User: How can an antibody grip a surface where oily side chains sit beside acidic ones and exposed backbone? It has to cover the nonpolar patch while replacing the hydrogen bonds that polar groups lose as water leaves.

The target is ribosomal processing cysteine protease Prp: MIKVNIYRNKNNNIYGFKLSGHAGFAEEGSDIVCSAVTVLVFNTINCIEEFTDEPFECDLDEKKGGFIDYSLPDVKEGGYNKDADILIRAMVRGLMDIQLEYSSYISINDEEVH

The starting antibody Fv is: VH: QVQLQESGPGLVKPSETLSLTCTVSGFSMPYYRDHWVRQAPGKGLEWLGVITFFGTTAYNTPFTSRLTISVDTSKNQFSLKLSSVTAADTAVYYCAREVITIISHWGQGTLVTVSS VL: EIVLTQSPDFQSVTPKEKVTITCRASQSRRYNLHWYQQKPDQSPKLLIKHTSTLESGIPSRFSGSGSGTDFTLTINSLEAEDAATYYCQQSKGLLVTFGQGTKLEIK

Predicted structure:
């Protein structure tokens, strides 16, 4: 199961997310849920980098059982970037749509960190 | 683990075309970007250009008229062609893979000498 | 276009010293900035990603900081094996720039 944790600041703005685990249902190394989630998340990270000046941190480490740990440190401390916010919210909407279709393969948890 | 290996001739005559291939092995995720970077003897790293998973290219400005980067996904290869070479194009040529904004995997590099 | 200017170009250093290398971007905007180490006859090796995040397997004596146009790589207690050339690198979308390099030698 893929686990997605969404992190929000005190103003309820998304400042980051963590992606971990695997859907693990294709024998031939193909994983439709894993592929869909990967493309959606990678596209979002690349778009925030290209189309916004918002500083971000991203750690991709398959060895630690985590897949991606992504954050916007200025937003975490109470900042706001409309363009980055829209892009991340679009990603979350897409992940929720995937979860509706494949609820046994992906779990989204929306957390708040003070 | 993704591994990259450059291949091609080590010697190219002036005015001819330098042609290199990078073979990629190991697991490959979508949305990667593949780069060529070179280093003249005793000099710094010089970015040449990039090709995306979908075949979109971008080139460093001095090379736009001479450089072509292409991909053959069926062979897990991407290639460099640099036309009209001079002695100034003598360098170690690296291929490298970018995953999620980070160029994290590099080939070992191959020396190409431009000489008659 | 974006130019990255490193300082110094060359530094002769003594083991156990603190060493600071700077990278200055030609435009005032936020960058996806990274640091690489290159030893003679080797491929570049990623040290620090996204300004300050240490790559896995890199010793904790290396650190990075900065924002805007000014970025810093710090080696807190230099070891002989740290003699190398260091490059900063930025990207924005598909376009990439390297700094000219900073060579560190052991005195």

Reply: Every structure and binding effect here is inferred by computation, not observed. Numbering runs sequentially along each chain, without an antibody scheme. Binder residues carry VH or VL, and all others belong to the target.

At the start, VH M29, VH P30 and VH Y31 in CDR-H1 lie along the target helix bearing T38, V39, F42 and N43. VH I100 in CDR-H3 meets a hydrophobic patch around target F42, I45 and L60. VL covers the acidic side, around target E49, D53 and D59.

User: What does VH M29->R do?

Reply: It is predicted to strengthen binding, and this variant becomes the best design so far. Arginine keeps methionine's contacts with target T38 and F42 and adds hydrogen bonds to T38 and the G65 backbone. Its long stem and polar tip probably suit this boundary between oily and polar surface.

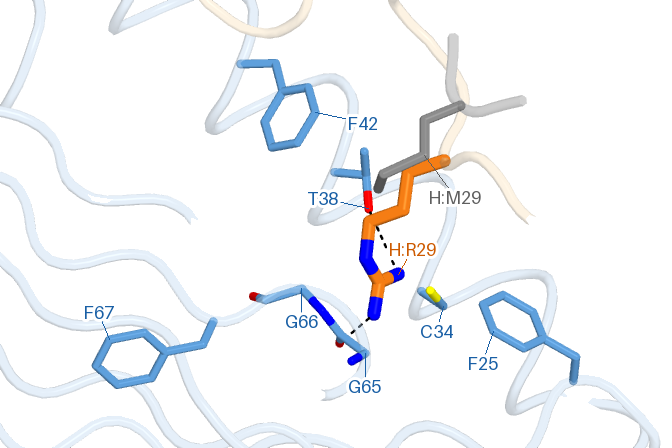
VH M29->R near target T38, F42 and G65, with the old side chain gray, the new one orange and target residues blue. Here and below, any dashes link polar atoms that lie close in one sampled model; the text follows the consensus of the predictions, so the two can differ.

User: Building on that, what about VH P30->Y?

Reply: Predicted affinity falls. Proline touches target T38, whereas tyrosine reaches F42, L60 and I68 and bonds to the D61 and F67 backbone. However, VH R29 loses its hydrogen bond to G65, and VH Y31 its bond to N43. Those losses may outweigh the added contact.

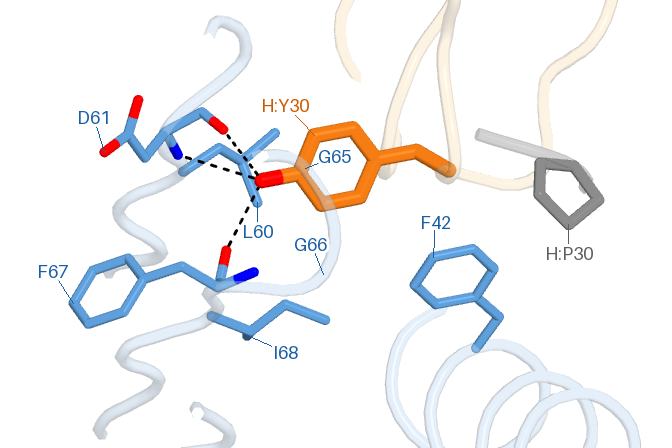
VH P30->Y near target F42, L60 and D61, with the old binder laid onto the new pose.

User: And VH Y31->W with VH V99->S?

Reply: The pair is predicted to destabilize the complex greatly. Beforehand, the tyrosine lies against target V39, F42 and N43, and the valine against L60. No reliable bound structure emerges afterward, so neither mutation can be singled out.

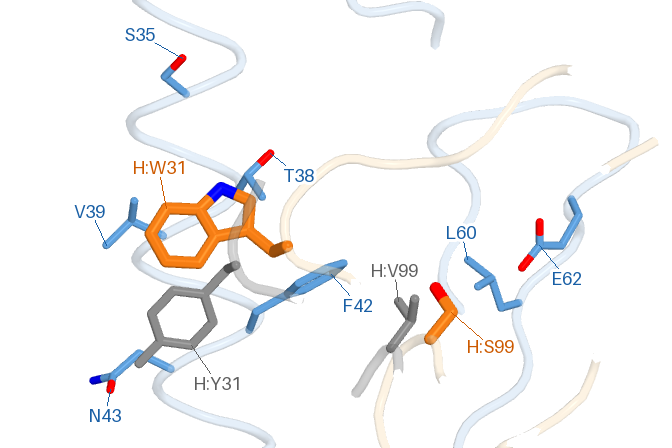
VH Y31->W and VH V99->S near target V39, F42, N43 and L60.

User: How does VH I100->F fare?

Reply: Predicted affinity falls sharply. Isoleucine nestles among target F42, I45 and L60, while the variant cannot be placed with confidence. Both side chains are hydrophobic, so the ring's size or shape is the likely problem.

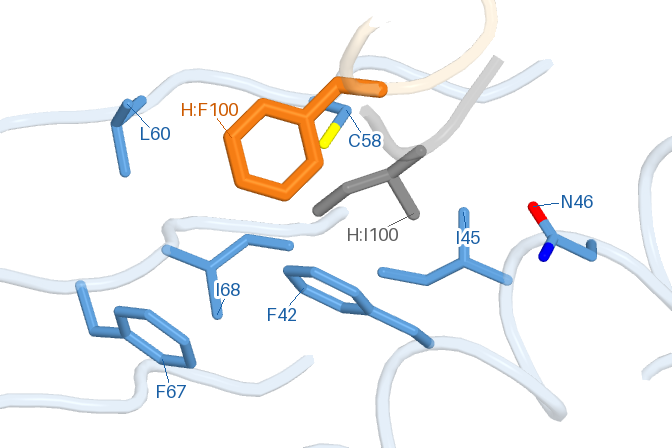
VH I100->F beside target F42, I45 and L60.

User: What happens with VH Y31->R?

Reply: This is predicted to weaken binding severely, and the new contacts are uncertain. Arginine can donate hydrogen bonds, but a flexible, charged chain probably substitutes poorly for a ring against target V39 and F42.

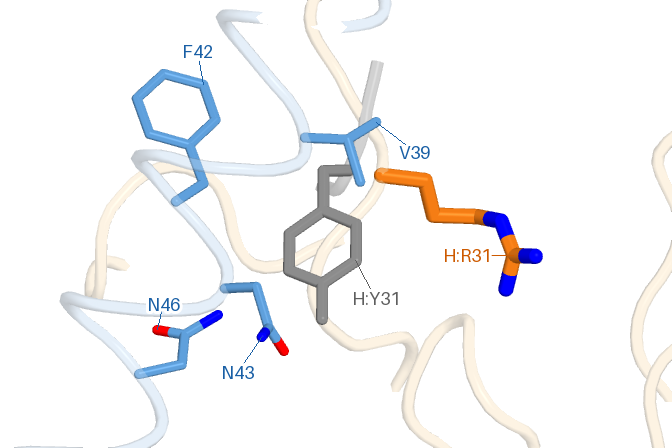
VH Y31->R beside target V39, F42 and N43.

User: And VH Y31->F?

Reply: Predicted affinity falls, though less than with arginine. The ring still touches target V39, F42 and N43, but without the hydroxyl it cannot bond to N43. VH R29 also loses its bond to G65. This suggests that both ring and hydroxyl contribute.

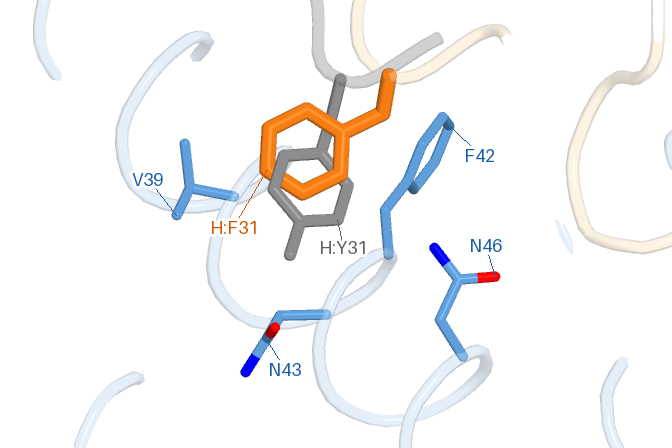
VH Y31->F beside target V39, F42 and N43.

User: What about VH R33->S with VH V99->G?

Reply: Together they are predicted to weaken binding greatly. The arginine only grazes target N46, while the valine rests on L60. Glycine could remove that packing and loosen the loop, but there is no dependable model of this complex to show it.

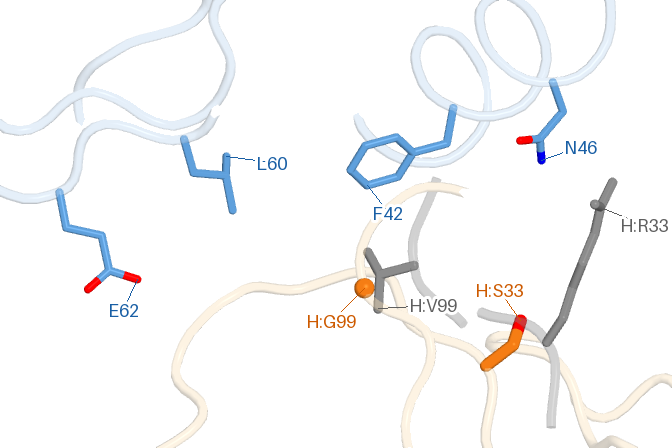
VH V99->G and VH R33->S near target N46 and L60.

User: What do VL R30->K and VL G93->A do?

Reply: Predicted affinity falls steeply. The arginine lies against target D53 and P55, and the glycine backbone bonds to E49; the variant's placement is unresolved. Even a methyl group can disturb a tight glycine site, though the lysine may also be responsible.

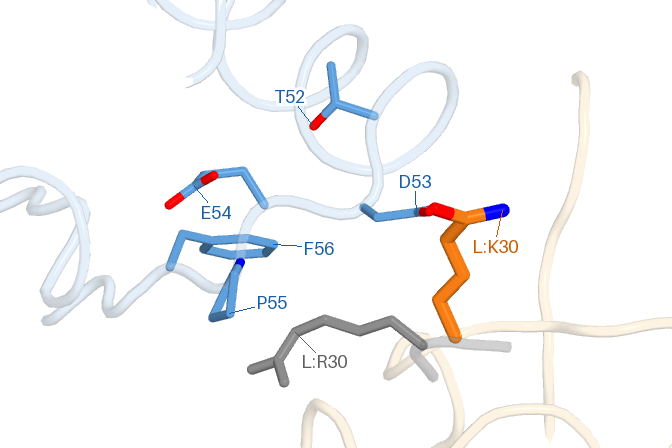
VL R30->K beside target D53 and P55.

User: How about VH R29->I with VL N32->R?

Reply: This variant is predicted to destabilize the complex substantially. Isoleucine touches target F42 and L60 but gives up the hydrogen bonds to T38 and G65. Where asparagine simply touches E49, VL R32 bonds to the backbone of E49, T52 and E54. Meanwhile VL K92 loses its backbone bonds to E49 and E50, so the two cations may be competing.

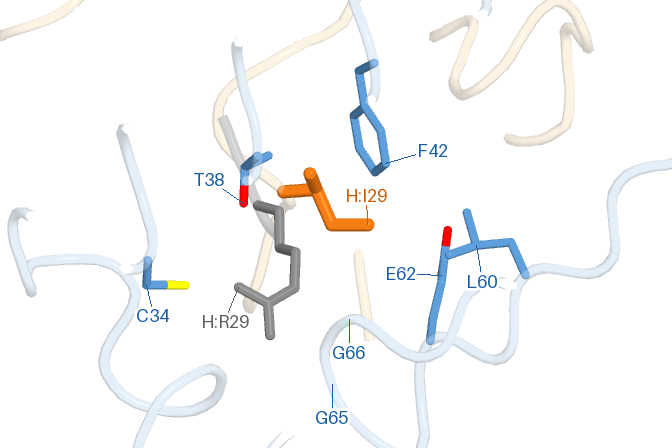
VH R29->I near target T38, F42, L60 and G65.

User: And VH R29->L with VH R33->Y?

Reply: Predicted affinity falls a long way. Leucine contacts target F42 and G66 without arginine's hydrogen bonds, and VH Y33, like its predecessor, only brushes N46. Bonds from VH Y31 to N43 and from VL K92 to E49 and E50 also disappear. Gains elsewhere, including a VL N32 bond to E49, apparently cannot compensate.

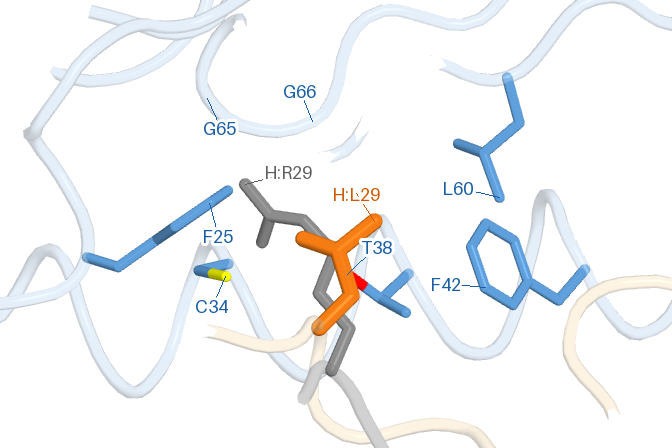
VH R29->L near target T38, F42 and G66.

User: What comes of VL R30->N with VL K92->R?

Reply: Predicted affinity is essentially unchanged, so the best design so far still carries only VH M29->R. VL N30 keeps contact with target D53 but lets go of P55, which VL Y31 picks up. VL R92 retains the D53 salt bridge and E50 backbone bond while losing those to E49 and T52. Either cation seems workable here, at least in this pairing.

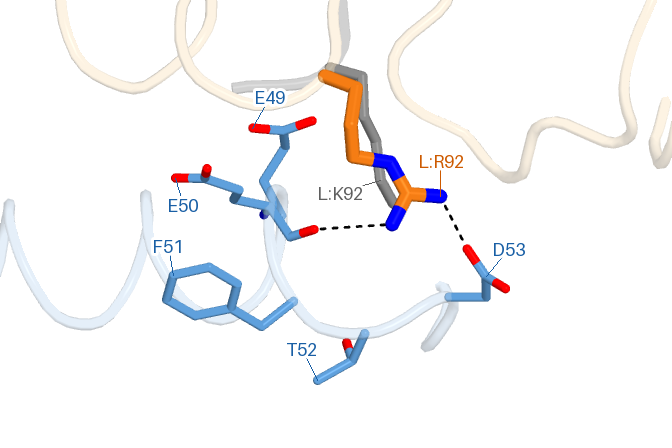
VL K92->R beside target E49, E50, T52 and D53.

User: What about VH R29->S with VH Y31->H?

Reply: These mutations are predicted to weaken binding markedly, leaving no trustworthy bound arrangement. Both original residues cover target F42 and make hydrogen bonds nearby. The smaller replacements may lack the reach to do so.

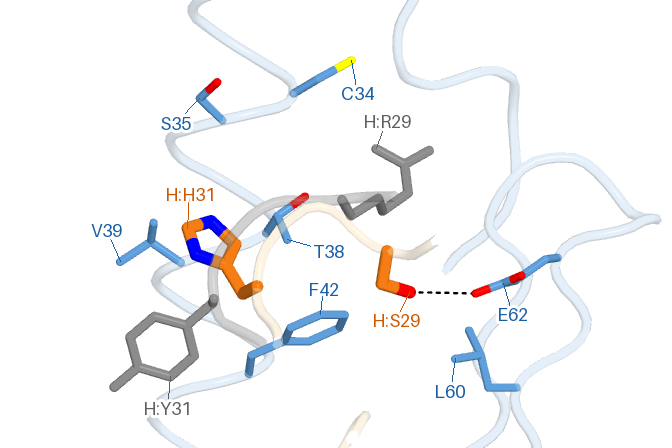
VH R29->S and VH Y31->H near target T38, V39 and F42.

User: And VL R30->V with VL G93->Y?

Reply: Predicted affinity falls heavily. The original residues meet target D53, P55 and E49, but the new contacts cannot be assigned. Tyrosine might crowd the backbone's approach to E49, although its effect is inseparable from the valine's.

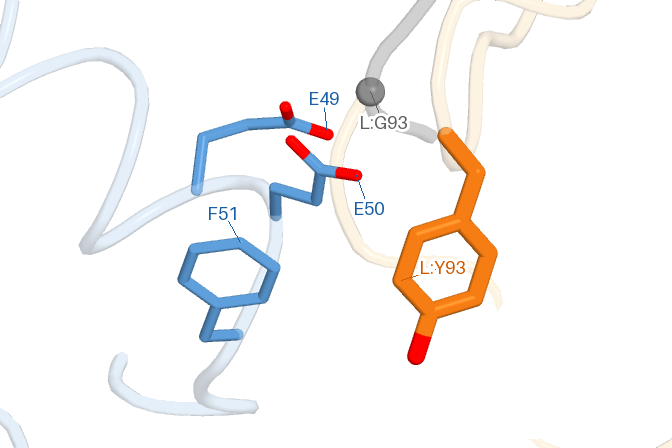
VL G93->Y near target E49 and E50, with the variant laid onto the earlier design's pose.

User: How do VH I100->V and VL R30->W fare?

Reply: Predicted affinity rises, and both mutations join VH R29 in the best design so far. Valine keeps target F42 and I45 while releasing L60. Tryptophan keeps D53 and P55 and adds F56, plausibly because its broad ring suits proline and aromatic surfaces. VH T101 also gains contact with F56, and VL H50 touches E57 and bonds to the C58 backbone. Either mutation, or both, could supply the benefit.

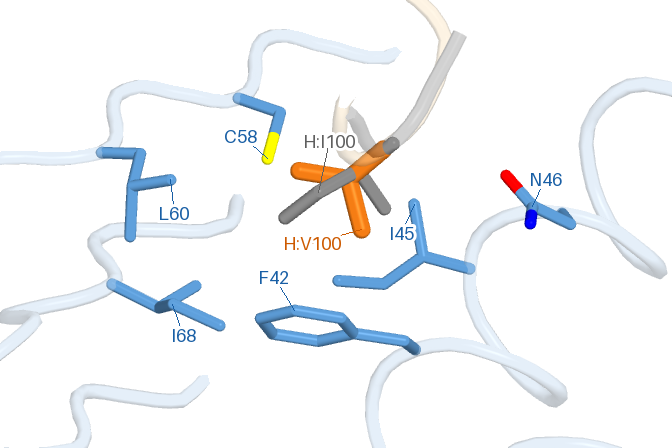
VH I100->V beside target F42, I45 and L60.

User: From there, what about VH V100->Y with VH H105->K?

Reply: The combination is predicted to destabilize the complex severely, and its geometry is uncertain. Valine sits against target F42 and I45, while histidine hardly reaches E62. The earlier phenylalanine result suggests that an aromatic ring fits poorly at VH 100, though lysine may contribute.

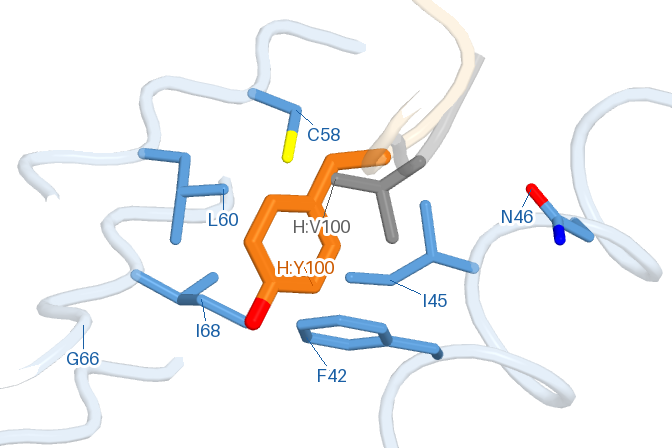
VH V100->Y near target F42, I45 and L60, with the variant laid onto the earlier design's pose.

User: What do VH R33->N and VL N32->R do?

Reply: They are predicted to weaken binding greatly. VH R33 now rests on target N46, but its replacement finds no lasting contact. VL R32 keeps the contact with E49 and adds backbone bonds to I48, E49, T52 and E54. Yet the antibody shifts: VH R29 leaves T38 and F42, and VH P30 leaves S35. The local gain seems to cost the grip on the helix.

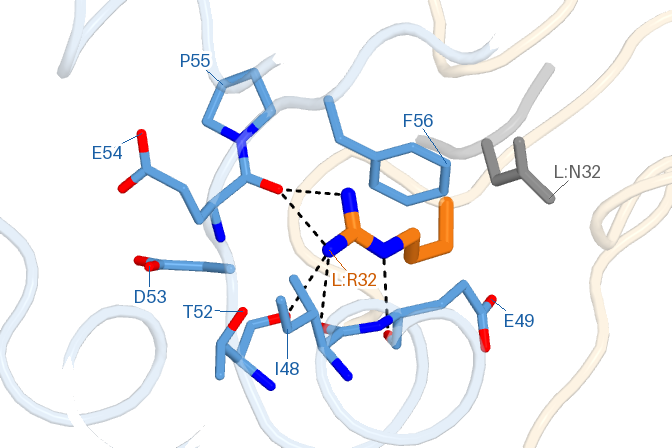
VL N32->R near target I48, E49, T52 and E54.

User: And VH R29->K with VH Y31->K?

Reply: Predicted affinity falls sharply, with no credible placement on the target. Lysine keeps the charge at VH 29 but lacks the branched tip of the arginine that bonds to target G65. At VH 31 it removes the ring covering V39 and F42. Either loss could matter.

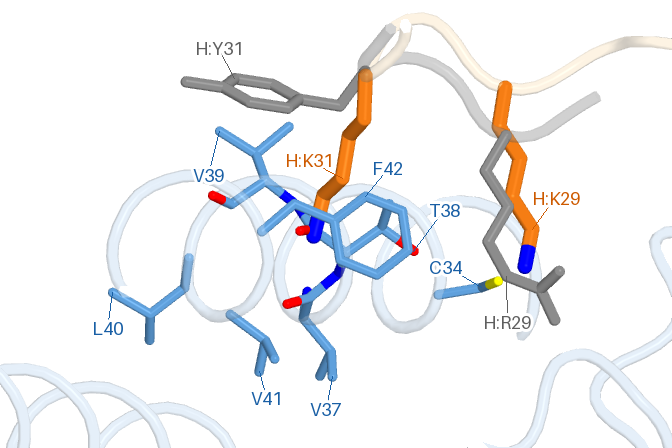
VH R29->K and VH Y31->K near target T38, V39 and F42, with the variant laid onto the earlier design's pose.

User: What about VH R33->N with VH V99->Y?

Reply: This pair is predicted to destabilize the complex greatly. The original side chains touch target N46 and L60, respectively. The variant's structure is too uncertain for contacts to explain the result.

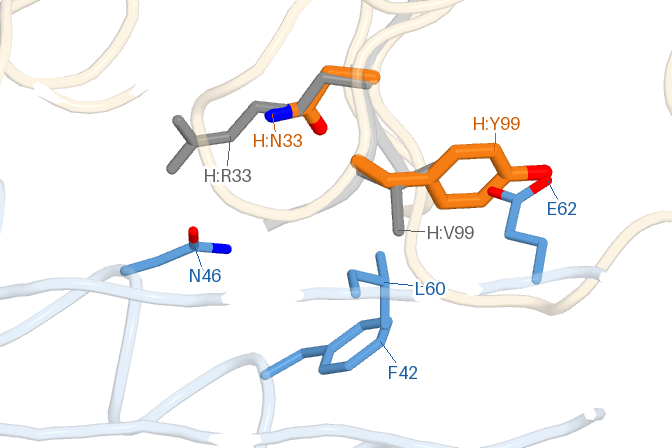
VH V99->Y and VH R33->N near target F42, N46 and L60.

User: Which design comes out best overall?

Reply: The one carrying VH M29->R, VH I100->V and VL R30->W. Its predicted affinity is far above that of the start, and its interface is modelled with confidence.

Its sequences are: VH: QVQLQESGPGLVKPSETLSLTCTVSGFSRPYYRDHWVRQAPGKGLEWLGVITFFGTTAYNTPFTSRLTISVDTSKNQFSLKLSSVTAADTAVYYCAREVVTIISHWGQGTLVTVSS VL: EIVLTQSPDFQSVTPKEKVTITCRASQSRWYNLHWYQQKPDQSPKLLIKHTSTLESGIPSRFSGSGSGTDFTLTINSLEAEDAATYYCQQSKGLLVTFGQGTKLEIK

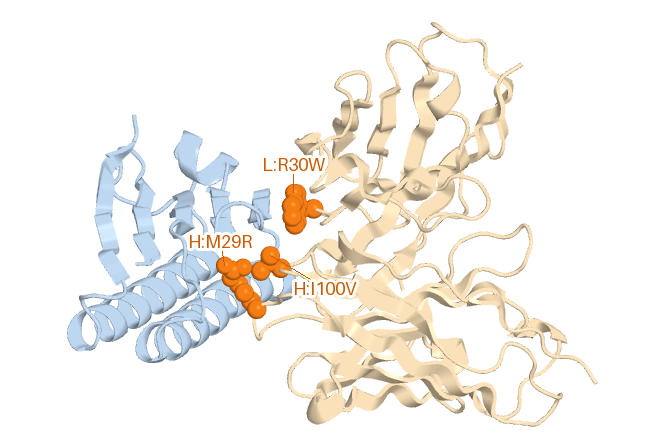
The whole final complex, with the target pale blue, the binder pale orange and side chains that differ from the start as orange spheres.

User: So what does this target want from a binder?

Reply: The predictions favor close packing around target F42, bordered by hydrogen bonds. That means arginine at VH 29 to reach the G65 backbone, proline at VH 30, and tyrosine at VH 31 to cover the helix and bond to N43. VH 100 suits a compact, branched side chain against F42 and I45.

On the acidic side, they favor a cation at VL 92 to pair with D53 and bond to nearby backbone, with VL K49 meeting D59 and VL H50 lying along the strand at C58. Tryptophan at VL 30 covers P55 and F56, although its predicted benefit appears only alongside VH V100.

They disfavor aromatic rings at VH 100, replacing VH Y31, and new contacts that displace existing ones. Evidence from paired mutations, which is less certain, also favors keeping VH R33, VH V99 and VL G93, and avoiding leucine or isoleucine at VH 29 and arginine at VL 32.